# Designing a minibinder against MhqN

The target, the putative NAD(P)H nitroreductase MhqN: MIETPEQQQSKSVEPTPRTNEVSKAEQYAALVHSRRSVRKYDADTTFDHDAVQRALELAVLSPNSSNMQLWQFHRVINSDKRQQLAKLCMGQNAAKTARELIVITTTPYKWKQRTKMNAAQVRQAFEGREDATSKRALKYYEKLIPFLYRNDRFGIFGIARKVIVAYLGRNKPMVREVSKADLRVCLHKSTSLAAMTFMTAMRAEGYDTCPMEGFDSKRVKHLLSLNSQDEITMIIGCGPRAQDGIYAERHRVDNAETIITYA

The starting binder, 87 residues long: GLDDEDVDELRDAARAMYDFLDDLYDDARDDDDDDDNPFNFNFDDVEDLRAAFRDFLDAIEDAGGNGEAIVDAVRDFLVDLLRLILR

Folding the sequences together gives this model.
């Protein structure tokens, strides 16, 4: 039987290059093992600011609640603003020596725009369908999301939602985290997924990061002229690692304390 | 103090909640619609909630811009919801 050109091409692509290659799982594990919260960055190493943009472009692809994308990533590159922001981060070396500071915020006030965008995408994706599945997909954005996202400044409707799910939940499983405060937590979960993607992407670029929660959020919002409804999830310092930028070896509790299996 | 934006927020939220409960009402009325629907709840339970929200919307509309009447409507609404739980 004579091999076709396509069979010959397939054989030439086969495993010889891959026998010495690191698998994707191993490459990811290496990134996770090498990523540390680096608390001091080198001032003299050339820093590729385009790497930050590339990493943020990956971060915005992160999974997020209902695809609402209620987040912003504020790049603070300007030296004067970085110095002011570092003071507001309590003078931490991770902030003072960072080559960029990334302020990650929630943007809850944009929920109506995002609901319309997502509903339009559902309509396009299910164009011509009128079955139960397509109707429920539209109801998700046109009915459920407004039910979950509409609030007053006093939190009255968050309390009302808690009562509704408690009453309906007598007979069926219900999501219970439906208050105004629960929505805030939900948005910070979404931004935290993006933050972790950003930090891993920066490690893959050969740089390091440090997430910080020790900052004066009121003054940071004033410095950057943020919307009054914005909330800051974290501030991430990034740059090339200084030789003394890692203070201690990594440690973790026993895996049995944090990984619980129901086989 | 409630201002015009606060009243609009309350009305918009109440409308959205009513619209959602109205959809649940339609689903519960149509018992054989789809067994995969996670929102197919008991008809009487949904109607109890839907009625409370309708009464609230009516009270907000009747109050117009009167801040005291709106606070009373909110109080009555929360009391009505709590009574449903305590039954």
């Amino acid at each position: 039987m004579i091999e076709t050109p396509e069979q010959q091409q397939s054989k030439s692509v086969e495993p010889t290059p891959r026998t010495n290659e690191v698998s994707k799982a191993e490459q990811y594990a290496a990134l996770v093992h090498s990523r540390r919260s680096v608390r001091k960055y080198d001032a003299d190493t050339t820093f590729d600011h385009d790497a930050v943009q590339r990493a943020l472009e990956l971060a915005v692809l992160s999974p997020n609640s209902s695809n609402m994308q209620l987040w912003q990533f504020h790049r603070v590159i300007n030296s004067d603003k970085r110095q002011q922001l570092a003071k507001l981060c309590m003078g931490q070396n991770a902030a003072k020596t960072a080559r960029e500071l990334i302020v990650i915020t929630t943007t809850p006030y944009k929920w109506k725009q995002r609901t319309k965008m997502n509903a339009a995408q559902v309509r396009q994706a299910f164009e011509g369908r009128e079955d139960a599945t397509s109707k429920r997909a539209l109801k998700y954005y046109e009915k459920l999301i407004p039910f979950l996202y509409r609030n007053d400044r006093f939190g009255i409707f968050g309390i009302a939602r808690k009562v509704i799910v408690a009453y309906l939940g007598r007979n069926k499983p219900m999501v219970r985290e439906v208050s105004k405060a629960d929505l805030r937590v939900c948005l910070h979960k979404s931004t935290s997924l993006a933050a972790m993607t950003f930090m891993t992407a920066m490690r893959a670029e050969g740089y390091d990061t440090c997430p910080m929660e020790g900052f004066d959020s009121k003054r940071v919002k004033h410095l950057l002229s943020l919307n009054s409804q914005d909330e800051i999830t974290m501030i991430i310092g990034c740059g090339p690692r200084a030789q003394d930028g890692i203070y201690a070896e990594r440690h973790r509790v026993d895996n049995a304390e944090t990984i619980i299996t129901y086989a | 103090g409630l201002d015009d934006e606060d009243v609009d927020e309350l009305r918009d939220a109440a409308r959205a909640m009513y619209d959602f409960l109205d959809d649940l009402y339609d689903d519960a009325r149509d018992d054989d619609d789809d067994d995969d629907n996670p929102f197919n709840f008991n008809f009487d339970d949904v109607e109890d909630l839907r009625a409370a929200f309708r009464d609230f919307l009516d009270a907000i509309e009747d109050a117009g811009g009167n801040g005291e009447a709106i606070v009373d409507a909110v109080r009555d609404f929360l009391v009505d919801l709590l009574r449903l739980i305590l039954r």

Every structure and effect described here comes from computation, with no experimental measurement of binding behind it.

The site is a largely helical stretch of the target. It offers hydrophobic side chains, including L144, F147, F157, I164, Y167 and L168, alongside basic ones such as R136, K139, R150, R153 and R170. The binder meets it with three helices and the long loop that follows helix 1. Each variant is built on the running best, initially the starting binder, and compared with it. All changes are to binder residues.

## 1. D36→S/F41→D

According to the prediction, D36→S/F41→D makes the binder worse at holding the target. Both positions lie in the long loop, where D36 only grazes the target's R136 and F41 rests against its L168, K172 and M174.

The variant cannot be placed reliably, so its contacts are unknown. A short, charged aspartate is probably a poor substitute for a ring on this greasy patch, although the serine may also contribute. Both changes are dropped.

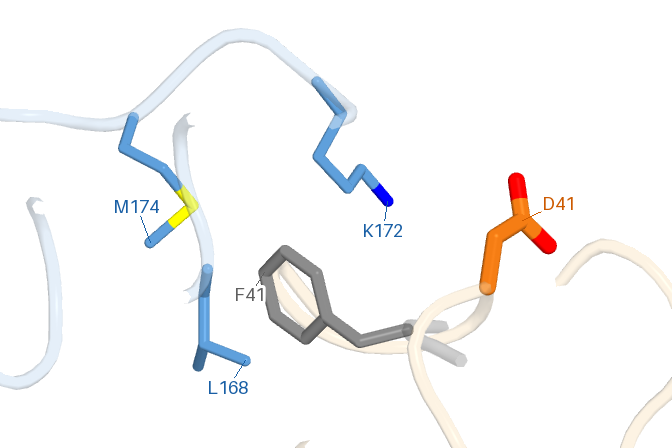
F41→D beside target residues L168, K172 and M174, with the old side chain in gray, the new one in orange and the target's residues in blue. The close-ups each come from a single predicted structure, whose polar contacts are dashed; the description keeps to bonds found in a majority of the models.

## 2. E9→D/L10→I

With E9→D/L10→I, predicted binding improves over the running best. In helix 1, the shorter D9 keeps a faint touch with the target's N151 and D152 but no longer reaches R153. I10 stays against target F157 and leaves D152. Elsewhere, binder D48 settles against target Y167.

Withdrawing a hydrophobic side chain from an acidic neighbor may help, but neither change is tested alone. Both are carried forward.

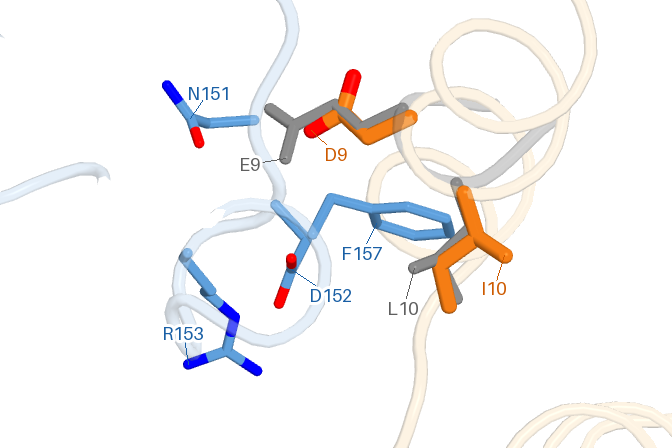
L10→I and E9→D with target residues N151, D152, R153 and F157.

## 3. A14→E/F41→L

The pair A14→E/F41→L is predicted to be strongly affinity-reducing. A14, in helix 1, lies against the target's F157, while F41 covers the patch around target L168. No dependable bound structure emerges for the variant.

Glutamate may crowd an aromatic surface with charge, and leucine may cover less of the patch than phenylalanine. Either could account for the loss, and neither is kept.

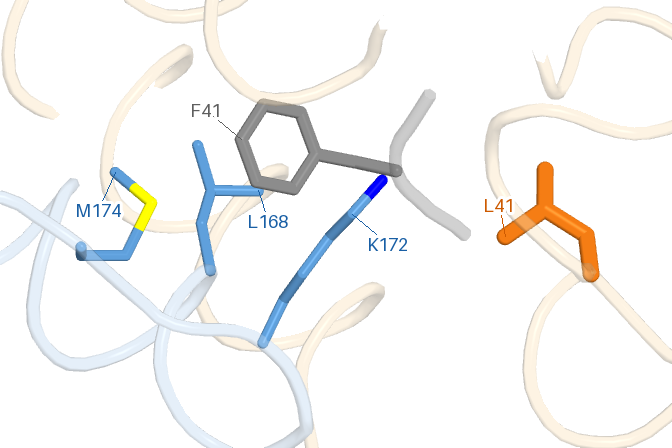
F41→L, with the variant laid onto the earlier design's pose, beside target residues L168, K172 and M174.

## 4. A13→G

The modelled outcome of A13→G for engagement of the target is an improvement. Alanine at this helix 1 position presses against the target's R150 and F157, whereas glycine only brushes them. Binder D6 also loses its packing against target R153.

The contacts do not explain the gain. Perhaps removing the methyl group lets the helix sit more comfortably in a tight spot. G13 is retained.

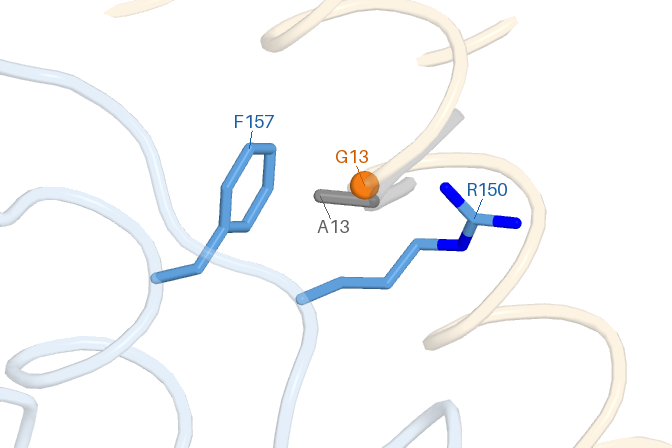
A13→G with target residues R150 and F157.

## 5. V46→G

Predicted affinity following V46→G turns out much lower. V46, in helix 2, has only marginal contact with the target's L168, yet without it the binder has no well-defined placement.

So slight a contact hardly explains the loss. Glycine removes hydrophobic bulk and makes the backbone more flexible, so the valine may be supporting the binder's own fold. V46 stays.

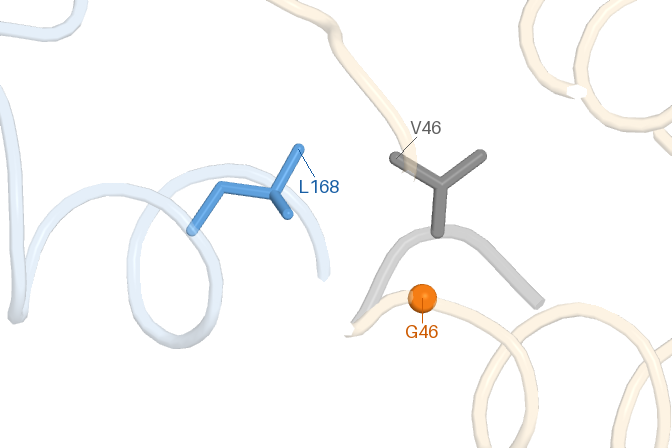
V46→G with target residue L168.

## 6. G13→R/L84→T

The prediction has G13→R/L84→T making the binder far worse at holding the target. Beforehand, G13 sits close to the target's R150 and F157, and L84 in helix 3 leans on target Y167. Afterward, the binding arrangement is too uncertain to read.

A long, positive side chain near R150 could be both crowded and repelled, which would fit glycine's advantage over alanine. Threonine also offers Y167 less hydrophobic surface. Their effects cannot be separated, and both are discarded.

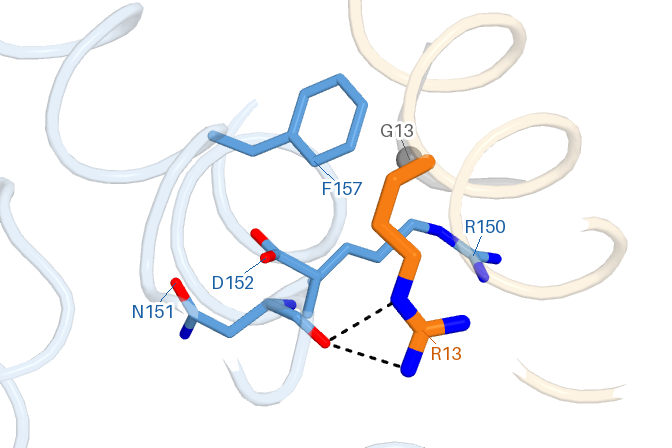
G13→R with target residues R150, N151, D152 and F157.

## 7. F41→R/F53→L

Under F41→R/F53→L, computed binding holds about steady versus the running best. R41 preserves the contacts with the target's L168, K172 and M174 and adds a hydrogen bond to the backbone of P173. In helix 2, L53 loses the steady contact that phenylalanine makes with target I164. Binder D6, M17 and F39 pick up packing against target R153, A160 and L144, respectively.

Arginine's long carbon stem apparently can stand in for the ring, suggesting that reach matters at position 41. A gain at one position may mask a loss at the other. The running best is unchanged.

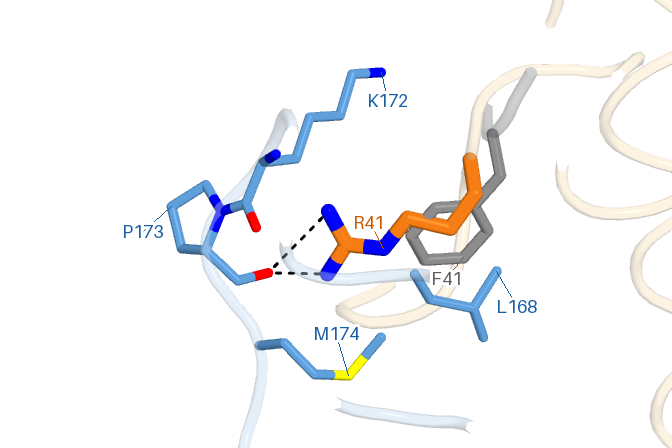
F41→R with target residues L168, K172, P173 and M174.

## 8. L21→E

L21→E comes out as affinity-reducing in the model. L21, in helix 1, touches the target's I164, but glutamate finds no lasting partner. Binder N37, F39 and L78 gain contacts, while M17, F77 and L81 lose theirs with target R161, A160 and V163, respectively.

A charge beside this hydrophobic face probably disturbs the surrounding packing. The change is rejected.

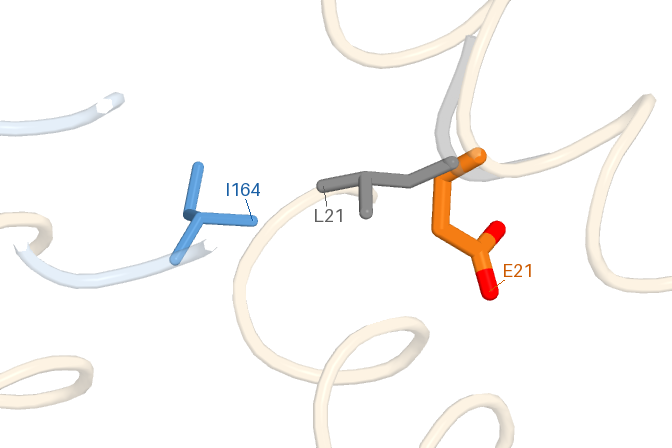
L21→E with target residue I164.

## 9. M17→T

For engagement of the target, the expected outcome of M17→T is essentially no change. Methionine extends from helix 1 to the target's F147, F157 and R161, while the shorter threonine reaches only F147.

The lost contacts appear to matter little in this background, a reminder that a smaller footprint need not weaken predicted binding. The running best keeps M17.

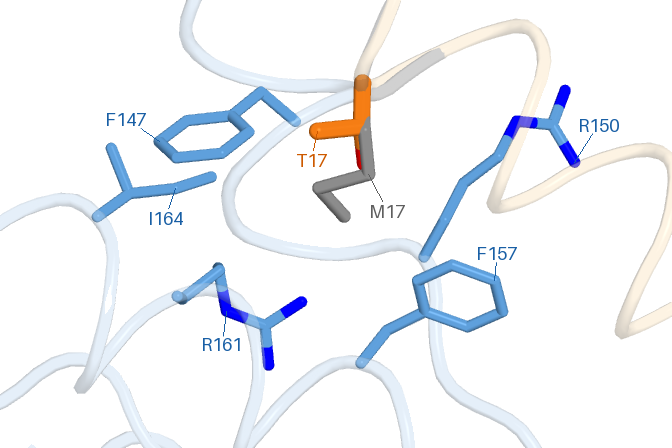
M17→T with target residues F147, R150, F157, R161 and I164.

## 10. A16→D

Affinity following A16→D is computed to be higher. A16, in helix 1, lies against the target's P146 and R150. Aspartate keeps the P146 contact and forms a salt bridge with R150. In the loop, binder N37 and F39 gain packing against target R136 and L144.

The salt bridge is the likely reason: unlike the glutamate at position 21, this acid has a positive partner within reach. D16 joins the running best.

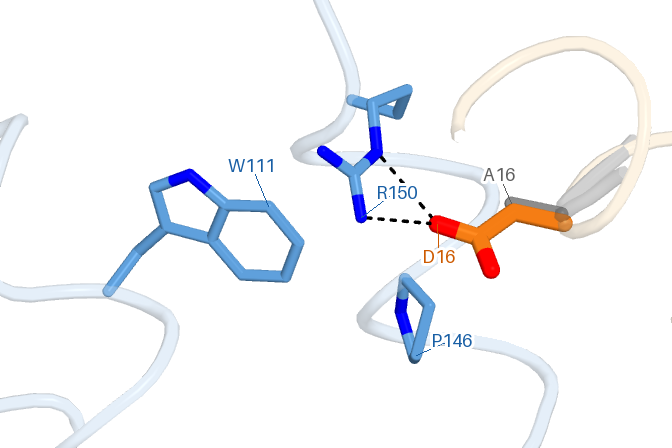
A16→D with target residues W111, P146 and R150.

## 11. M17→Q/D36→Y

By the prediction, M17→Q/D36→Y leaves the binder much worse at holding the target. Q17 still meets the target's F147 and F157 and hydrogen-bonds to the F147 backbone, but gives up R150 and R161. Y36 rests on target K135 instead of making the backbone hydrogen bond that D36 has with R136. Binder N37 loses R136 too.

Since threonine is tolerated at position 17, the loop's weakened hold on R136 is a plausible cause, though partly burying a polar amide may also be costly. Neither change is carried forward.

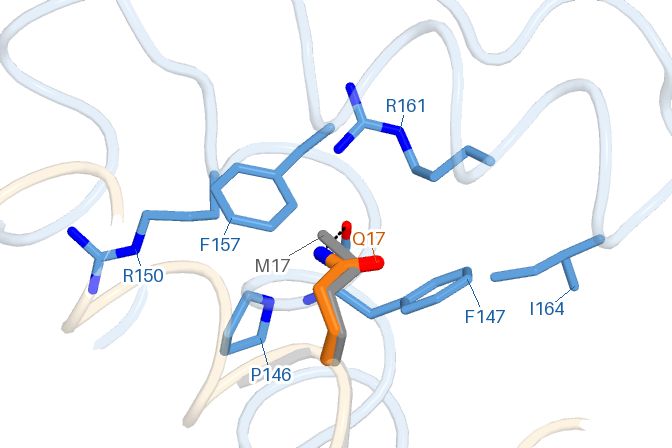
M17→Q with target residues P146, F147, R150, F157, R161 and I164.

## 12. L2→M/L21→F

With L2→M/L21→F, modelled binding improves on the running best. Near the binder's N-terminus, M2 lies against the target's F154 just as leucine does. L21 by now only skims target I164, whereas F21 sits against both I164 and F147. Binder L78 and L81 gain contact with target A160 and I164, and binder D45 gains a hydrogen bond to target Y167.

The larger ring probably fills hydrophobic space, consistent with glutamate's poor showing here, but a contribution from M2 cannot be excluded. Both are kept.

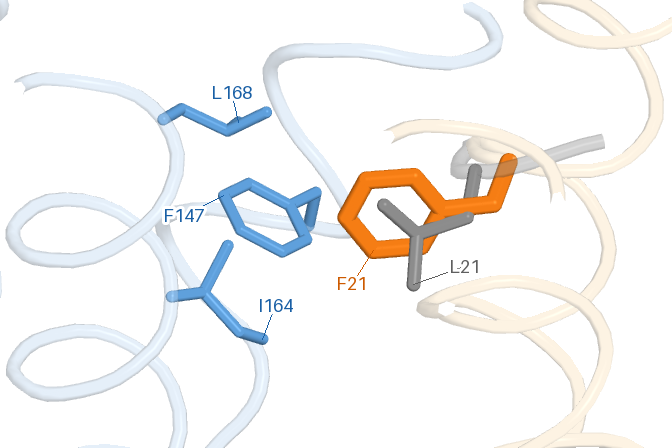
L21→F with target residues F147, I164 and L168.

## 13. D48→N/L49→I

The pair D48→N/L49→I is expected to be affinity-enhancing. Both positions belong to helix 2. N48 hydrogen-bonds to the target's Y167 as aspartate does, and I49 preserves leucine's contacts with target I164, Y167 and L168. Binder A14 regains contact with target F157.

These nearly identical contacts leave the gain unexplained. Removing a charge beside hydrophobic residues, or a subtly better fit, might be responsible. Both changes enter the running best.

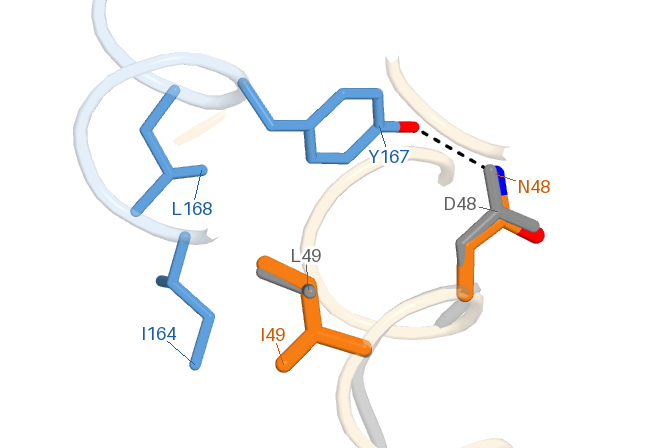
L49→I and D48→N with target residues I164, Y167 and L168.

## 14. M17→T/D34→H

The predicted outcome of M17→T/D34→H for target engagement is a loss. T17 again keeps the target's F147 while losing F157 and R161. In the loop, H34 has no stable contact to replace the salt bridge between D34 and target R136. Binder N37 and F39 also slip from target R136 and K139.

M17→T alone is neutral in variant 9, which points toward the broken salt bridge, although the background has changed since then. Both changes are dropped.

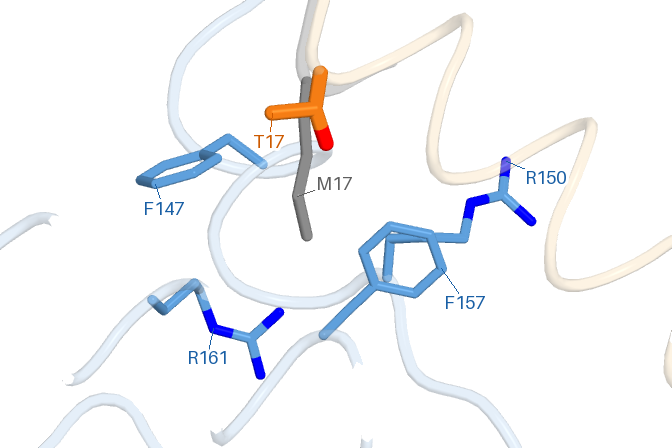
M17→T with target residues F147, R150, F157 and R161.

## The best design

Variant 13 is the best overall: GMDDEDVDDIRDGARDMYDFFDDLYDDARDDDDDDDNPFNFNFDDVENIRAAFRDFLDAIEDAGGNGEAIVDAVRDFLVDLLRLILR

It carries L2→M/E9→D/L10→I/A13→G/A16→D/L21→F/D48→N/L49→I. Its predicted binding is far better than that of the starting binder, and its interface is modelled with confidence.

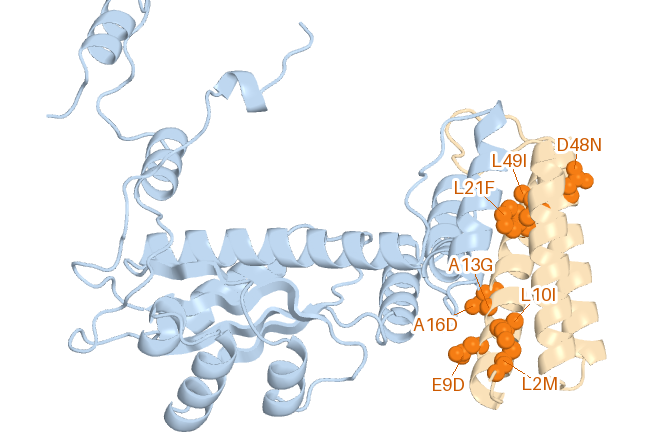
The whole final complex, with the target in pale blue, the binder in pale orange and the side chains that differ from the start as orange spheres.

## What the target wants from a binder

The predictions favor a hydrophobic center. Binder F20 and F21 cover target F147, while F21, I49, F53 and L81 gather around target I164. Binder I49, L84 and I85 meet target Y167, which also takes hydrogen bonds from D45 and N48. Position 41 appears to suit a large side chain, phenylalanine or possibly arginine, that spans target L168, K172 and M174.

Around this center, the predictions favor acids with basic partners. Binder D16 pairs with target R150, and the best design also pairs D6 with R153, D23 and D27 with K139, D34 with R136, and D45 with R170. Of these, only D16 is supported by a change tested alone.

The models also prefer glycine to alanine at binder position 13, and tolerate threonine at 17 when it is the only change. They argue against an acid at 21 and glycine at 46. On the less certain evidence of paired changes, they also discourage acids at 14 and 41, arginine at 13, and anything that loosens the loop's hold on target R136.